# Reading an antibody interface with an XRE family regulator

The starting design is an antibody Fv that sits against the N-terminal stretch and adjoining helix of a DNA-binding XRE family transcriptional regulator from Eubacteriales. All structures are computed, and their consequences for binding are predictions that no experiment has checked.

Target sequence: MKDIQITLAAARVNAGLTQSQVADRLHVGKQTIVNWEKGKTEPQIKQARALSEIYNMPLDFIFLPSESD

Starting design: VH: EVQLVESGAEVKKPGASVKVSCKASGYTFTDIQLHWVRQAPGQRLEWMGWIYPRNGNTKYSQKFQDRVTITRDTSASTAYMELSSLRSEDTAIYYCARPGFPYDERRNVVPFSSLHYWGQGTLVTVSS VL: QSALTQPASVSGSPGQSITISCTGTSSDIGGNNYVSWFQQHPGKAPKLMLYDVSKRPSGVSSRFSGSKSGNTASLTISGLQAEDEADYYCSSLGDDLEWVFGGGTKLTVL

Predicted complex (target, then binder):
Amino acid sequence: MKDIQITLAAARVNAGLTQSQVADRLHVGKQTIVNWEKGKTEPQIKQARALSEIYNMPLDFIFLPSESD
Amino acid sequence: EVQLVESGAEVKKPGASVKVSCKASGYTFTDIQLHWVRQAPGQRLEWMGWIYPRNGNTKYSQKFQDRVTITRDTSASTAYMELSSLRSEDTAIYYCARPGFPYDERRNVVPFSSLHYWGQGTLVTVSS
Amino acid sequence: QSALTQPASVSGSPGQSITISCTGTSSDIGGNNYVSWFQQHPGKAPKLMLYDVSKRPSGVSSRFSGSKSGNTASLTISGLQAEDEADYYCSSLGDDLEWVFGGGTKLTVL
Repeated sequence: MKDIQITLAAARVNAGLTQSQVADRLHVGKQTIVNWEKGKTEPQIKQARALSEIYNMPLDFIFLPSESD
Repeated sequence: EVQLVESGAEVKKPGASVKVSCKASGYTFTDIQLHWVRQAPGQRLEWMGWIYPRNGNTKYSQKFQDRVTITRDTSASTAYMELSSLRSEDTAIYYCARPGFPYDERRNVVPFSSLHYWGQGTLVTVSS
Repeated sequence: QSALTQPASVSGSPGQSITISCTGTSSDIGGNNYVSWFQQHPGKAPKLMLYDVSKRPSGVSSRFSGSKSGNTASLTISGLQAEDEADYYCSSLGDDLEWVFGGGTKLTVL
């Protein structure tokens, strides 16, 4: 189940959005999007849900389900 | 497995429009962008645009944005590319193509920027 | 919009190695790793040979390899065979999310 997951960068490109456009929609800096896509930081659950809506893509494709919390 | 099957060759006169179809099978049509790329005889590949079938959103190349319309019918798993105001220089093979996606290969090994699956091509000839 | 620069032609003998270059800008080749290479035989659709600069799809021979340095990507074909004679195109995703292709390189096997 968890072996198939799209990267944040691929999800964004599939949605046809630049990093700046996503940053503007979330009211964050472009570097925040860059850092998420590089894996340096992670979005919070509210931000992950917003990304799923912005990218029009199921959350499961982007983020692995958590078994602990 | 994944197949993209395009409509048959077309012969058109200058000023007319052409609409090429691309029927997709072997995957969930709404998950992935579908692209149109053309190639005039002896010329390079030219990207024309994409559609995201889930919501119908499109992006067009600046070169073609005035004349191209890409649409889809999700119930038929089919995308369409319509090019209007045809000229002789629009004579070309028109391909639909789909990027790679996570479930095509294990663990997202085919990145989105790769056009992994191609239709057979549709020859459109524009002659007076 | 912008095009990637490839040599018009290259040639090699069976068993040799050849390299095809693809030069762009910091806005495409230099800005990300979304670089692909396509092989096209006459009358056929392009076939993806490499993606992400150097990765091969299933079914593509390990004789095909890729790399990049700065704004230039390279496709190397080792152990050249007659069936490798084809046109080769590079592609990249630009900063504006438009896909760009190179002008193509005709490989002749002599």

Numbering runs sequentially along each chain. Heavy-chain Gln33 hydrogen-bonds to the backbone of target Val13 and Asn14, while heavy-chain Tyr52 and Arg54 engage target Asn56. The heavy-chain CDR-H3 loop covers target Ile4 to Ile6, Ala10 and Val13, and light-chain Leu97 rests on target Gly16 to Thr18. The starting design serves as the first running best.

## Variant 1

Heavy-chain p.Thr30Ser + p.Gln33Ala + p.Pro102Gly comes out far behind in the prediction. No reliable pose emerges. Alanine cannot make the side-chain hydrogen bonds of Gln33, and glycine may loosen the loop where Pro102 lay against target Gln5 and Ile6.

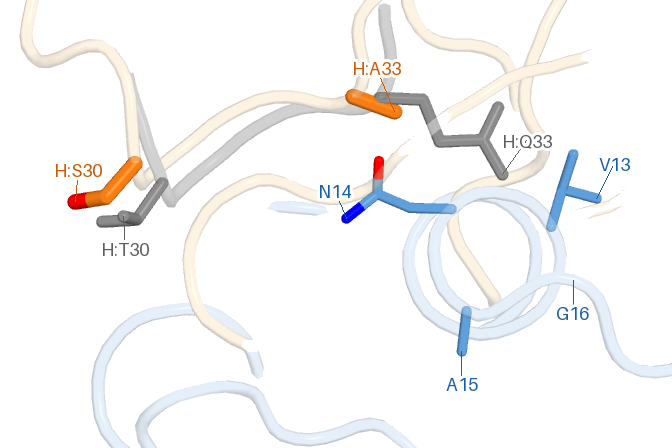
Heavy-chain p.Gln33Ala + p.Thr30Ser, laid onto the earlier pose near target Val13 to Gly16, with old side chains gray, new ones orange and target residues blue. The close-ups each come from a single predicted structure, whose polar contacts are dashed; the description keeps to bonds found in a majority of the models.

## Variant 2

Heavy-chain p.Gln33Ile + p.Tyr52Lys + p.Tyr103Arg is strongly disfavored by the calculation. The binder's placement is again uncertain. Isoleucine offers the target backbone no polar partner, and flexible cations replace the rings that lay on target Asn56 and Ile4. Any of these could matter.

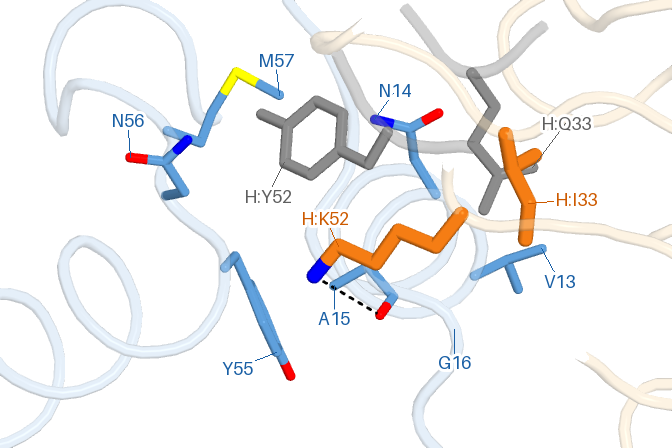
Heavy-chain p.Gln33Ile + p.Tyr52Lys beside target Val13 to Gly16 and Tyr55 to Met57.

## Variant 3

With heavy-chain p.Gln33Thr + p.Arg54Tyr + p.Pro102Ala, the modelled interaction gets much weaker. No convincing arrangement is found. Threonine is polar but probably too short to stand in for glutamine, although the accompanying mutations prevent a firm assignment.

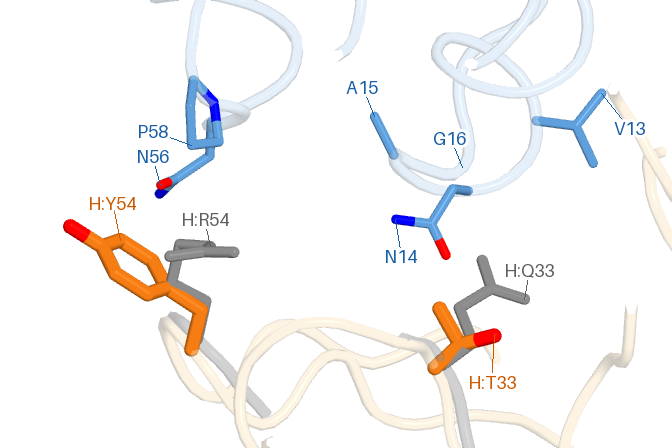
Heavy-chain p.Gln33Thr + p.Arg54Tyr, laid onto the earlier pose near target Asn14, Asn56 and Pro58.

## Variant 4

Heavy-chain p.Arg54Asn + p.Val110Leu + p.Pro111Arg comes out ahead in the prediction and becomes the running best. Val110 had no persistent contact, whereas Leu110 nestles against target Ile4 and Ile6 and pairs its backbone with target Gln5 and Thr7. Arg111 only grazes the target, but removing proline may free the loop to pair this way. Asn54 hydrogen-bonds to target Asn56, while heavy-chain Tyr52 loses its bond there.

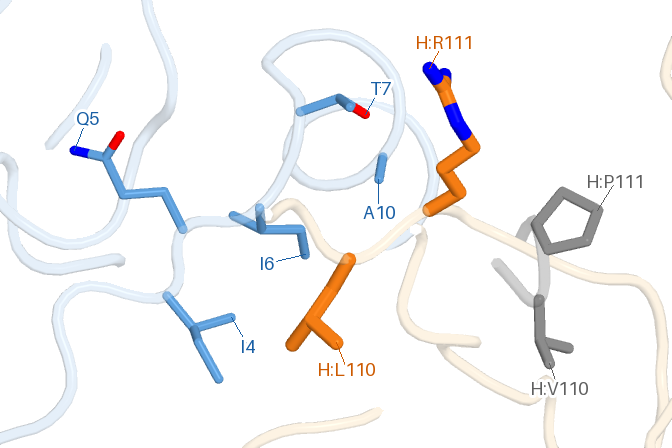
Heavy-chain p.Val110Leu + p.Pro111Arg near target Ile4 to Thr7 and Ala10, with the old binder laid onto the new pose.

## Variant 5

Heavy-chain p.Phe101Leu + p.Val109Ile + p.Phe112Tyr falls far behind in the prediction. Phe101 covered target Ile6, Ala10 and Asn14, but the smaller leucine only brushes Ile6. Ile109 and Tyr112 keep and extend their predecessors' contacts, which makes the lost ring the likeliest cause.

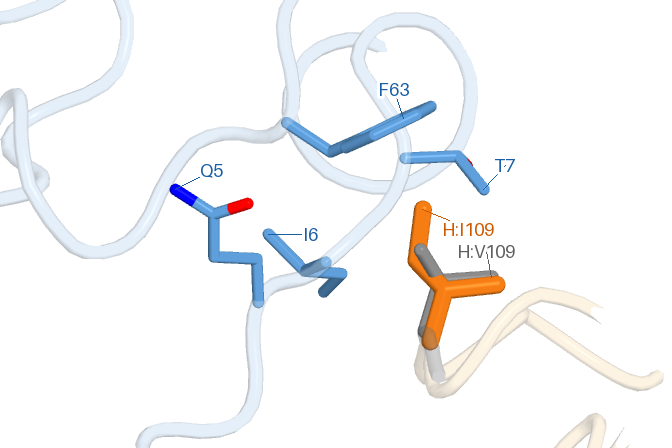
Heavy-chain p.Val109Ile among target Gln5, Ile6, Thr7 and Phe63.

## Variant 6

The calculation favors heavy-chain p.Pro99Leu + p.Tyr103Gln, and both mutations join the running best. Leu99 comes just within reach of target Val13 and Asn14, and Gln103 touches target Ile4 less than tyrosine did. Any benefit may be indirect: heavy-chain Asn108 now meets target Ile4 and pairs its backbone with Gln5, while heavy-chain Arg107 gains target Phe63.

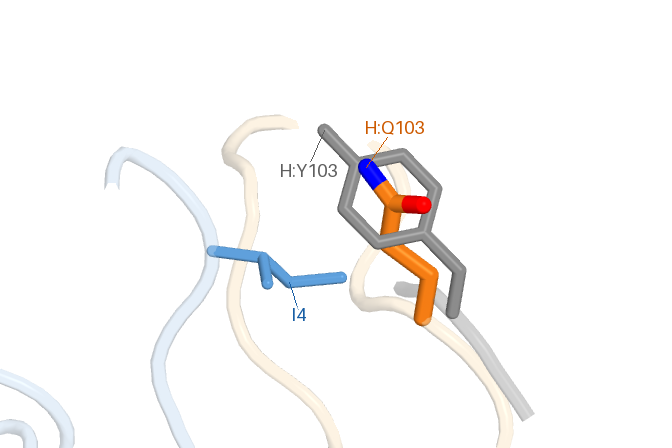
Heavy-chain p.Tyr103Gln beside target Ile4.

## Variant 7

For heavy-chain p.Asn108Tyr + p.Val109Thr, the modelled interaction gets weaker. Tyr108 retains the backbone pairing but leans on target Lys2 instead of Ile4. Thr109 keeps target Phe63 and loses Ile6, suggesting that a hydroxyl suits this nonpolar patch less than valine's methyl.

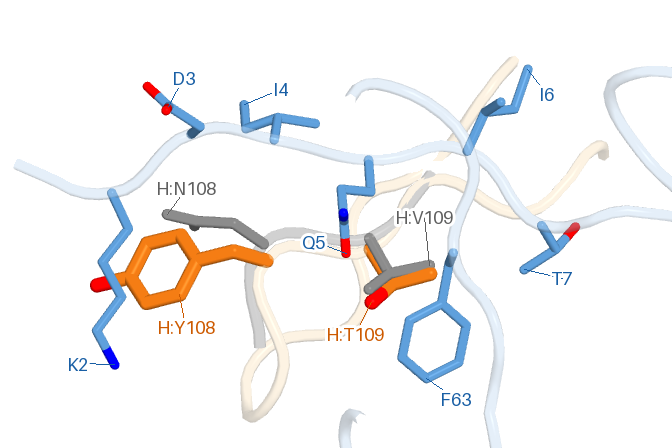
Heavy-chain p.Asn108Tyr + p.Val109Thr beside target Lys2 to Thr7 and Phe63.

## Variant 8

Heavy-chain p.Asp31Asn + p.Leu99Phe + p.Phe112Leu is disfavored by the calculation. Asn31 preserves the backbone bond to target Asn14, Phe99 settles on target Val13, and Leu112 still covers target Ala10 and Val13. These contacts explain little, though a salt bridge that heavy-chain Arg107 has by now formed with target Asp69 disappears.

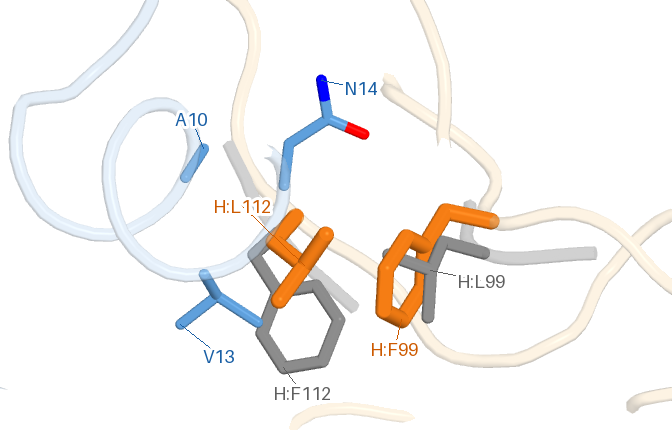
Heavy-chain p.Phe112Leu + p.Leu99Phe near target Ala10, Val13 and Asn14.

## Variant 9

Heavy-chain p.Asn54Thr + p.Asn108Asp comes out behind in the prediction. Both positions keep their contacts, but heavy-chain Arg107 stops lying against target Asp69. The new negative charge may be unwelcome near target Asp3, although the contacts do not establish this.

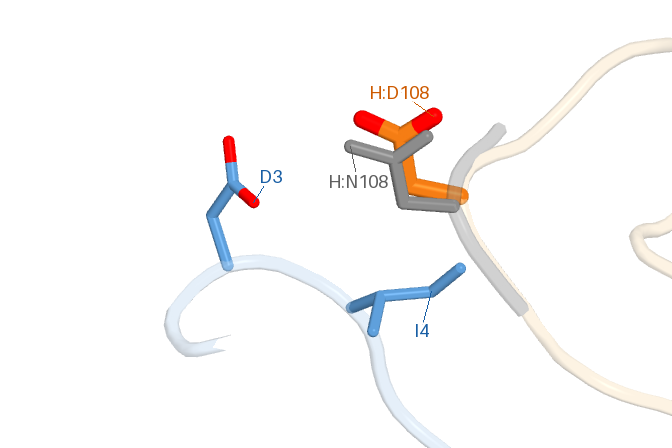
Heavy-chain p.Asn108Asp beside target Asp3 and Ile4.

## Variant 10

Heavy-chain p.Ile32Leu + p.Asn108Ser with light-chain p.Asp95Leu makes the modelled interaction much weaker. Ser108 only skims target Ile4 and Gln5, without the backbone pairing, and uncharged Leu95 cannot keep the salt bridge to target Lys30. Either loss could contribute. Position 32 remains marginal to target Asn14.

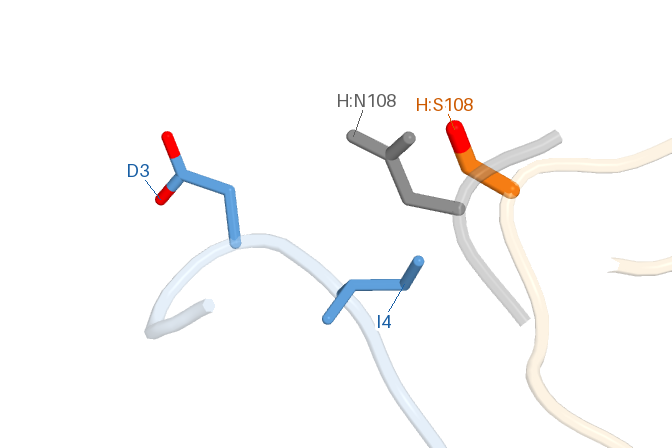
Heavy-chain p.Asn108Ser beside target Asp3 and Ile4.

## Variant 11

Heavy-chain p.Gln33Ala + p.Leu110Val with light-chain p.Tyr34Asp is heavily disfavored by the calculation. The model finds no dependable pose. The variant removes the Gln33 amide, shortens the side chain covering target Ile4 and Ile6, and puts a charge where Tyr34 skirted the target helix. Their effects cannot be separated.

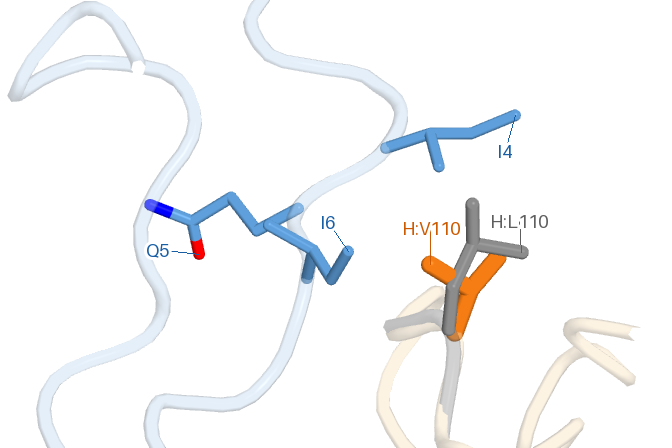
Heavy-chain p.Leu110Val near target Ile4, Gln5 and Ile6.

## Variant 12

Heavy-chain p.Pro102Asp + p.Gln103Tyr + p.Leu110Val lands far behind in the prediction. Tyr103 regains target Ile4, and position 102 has no lasting contact before or after. Val110 keeps the backbone pairing but loses both target isoleucines, presumably for lack of reach. Heavy-chain Arg107 also lets go of target Phe63 and Asp69.

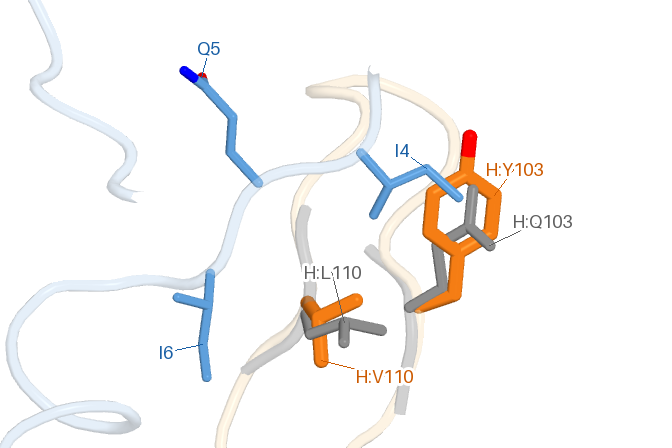
Heavy-chain p.Leu110Val + p.Gln103Tyr near target Ile4, Gln5 and Ile6.

## Variant 13

With heavy-chain p.Leu110Val + p.Ser113Ile and light-chain p.Tyr34Asp, the modelled interaction weakens sharply. Val110 loses both its snug fit and its backbone pairing, and Asp34 makes no lasting contact. Ile113 newly reaches target Ala10, but heavy-chain Phe101 loses that residue, so one contact may simply displace another.

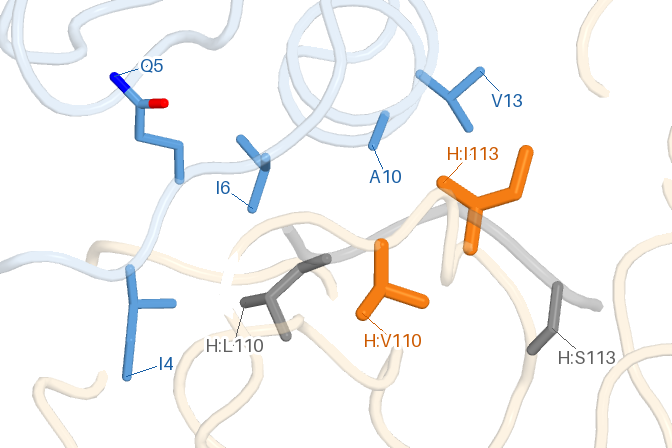
Heavy-chain p.Leu110Val + p.Ser113Ile near target Ile4 to Ile6, Ala10 and Val13.

## Variant 14

Heavy-chain p.Asp104Lys + p.Leu110Ser with light-chain p.Leu97Thr comes out behind in the prediction. Ser110 preserves the backbone pairing but leaves target Ile4 and Ile6, and Thr97 loses target Thr18. Position 104 stays out of steady contact. New hydrogen bonds from heavy-chain Tyr52 to the backbone of target Tyr55 and Asn56 may soften the loss.

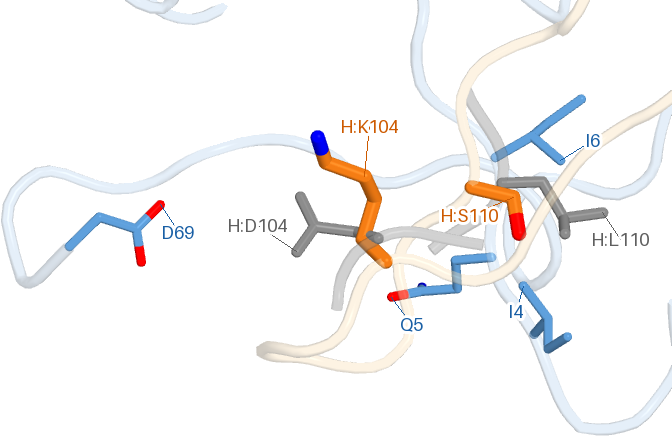
Heavy-chain p.Leu110Ser + p.Asp104Lys with target Ile4 to Ile6 and Asp69.

## Variant 15

The calculation strongly disfavors heavy-chain p.Phe101Tyr + p.Arg111His with light-chain p.Tyr34Phe. His111 keeps target Thr7 and Phe34 settles on target Ala9 and Val13, but Tyr101 loses all of phenylalanine's steady contacts. Its hydroxyl may not fit this largely nonpolar site. Heavy-chain Leu110 also loses target Ile6, and the salt bridge to target Asp69 breaks.

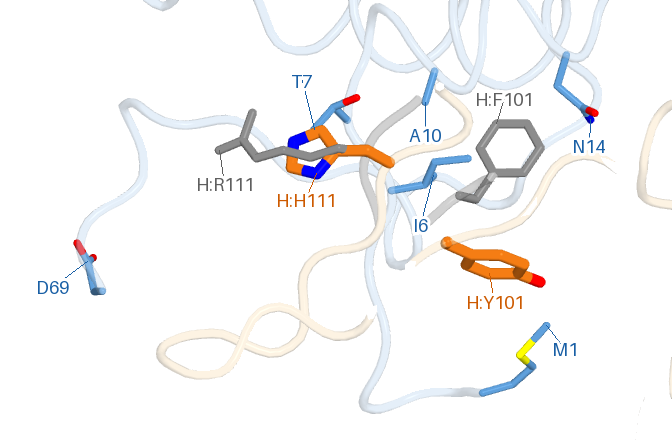
Heavy-chain p.Phe101Tyr + p.Arg111His with target Ile6, Thr7, Ala10, Asn14 and Asp69.

## Variant 16

With heavy-chain p.Leu34Met + p.Gln103Leu + p.Glu105Arg, the modelled interaction gets stronger, and the variant becomes the running best. Leu103 lies against target Ile4, a plausible nonpolar match where glutamine made only glancing contact. Heavy-chain Val109 gains target Gln5 and Thr7. Positions 34 and 105 have no steady contact before or after, but could act indirectly.

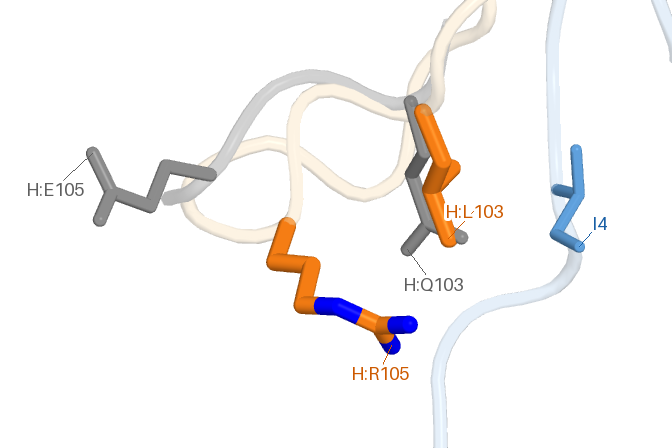
Heavy-chain p.Gln103Leu + p.Glu105Arg with target Ile4.

## What the target asks of a binder

Variant 16 is the overall best, far ahead of the start in the prediction and with a confidently modelled interface. It carries heavy-chain p.Leu34Met + p.Arg54Asn + p.Pro99Leu + p.Tyr103Leu + p.Glu105Arg + p.Val110Leu + p.Pro111Arg.

Final design: VH: EVQLVESGAEVKKPGASVKVSCKASGYTFTDIQMHWVRQAPGQRLEWMGWIYPNNGNTKYSQKFQDRVTITRDTSASTAYMELSSLRSEDTAIYYCARLGFPLDRRRNVLRFSSLHYWGQGTLVTVSS VL: QSALTQPASVSGSPGQSITISCTGTSSDIGGNNYVSWFQQHPGKAPKLMLYDVSKRPSGVSSRFSGSKSGNTASLTISGLQAEDEADYYCSSLGDDLEWVFGGGTKLTVL

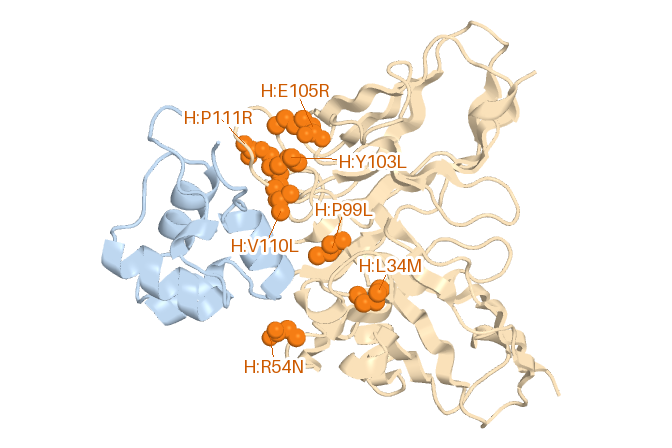
The whole final complex, with the target pale blue, the binder pale orange and side chains that differ from the start as orange spheres.

The predictions favor a CDR-H3 that pairs its backbone with target Gln5 and Thr7, through heavy-chain Asn108 and Leu110, and covers the nearby nonpolar surface. That means aliphatic side chains at heavy-chain 103, 109 and 110, against target Ile4, Ile6 and Phe63, and phenylalanines at heavy-chain 101 and 112, against target Ala10, Val13 and Asn14.

They also favor keeping the glutamine at heavy-chain 33 for the backbone of target Val13 and Asn14, and light-chain Leu97 over target Gly16 to Thr18. Complementary charges complete the interface: heavy-chain Arg107 faces target Asp69, and light-chain Asp95 faces target Lys30.

The calculation disfavors every variant that replaces heavy-chain Gln33, Phe101 or Asn108, or shortens Leu110. Because mutations always came in groups, these are patterns to follow with care, not isolated effects of single residues.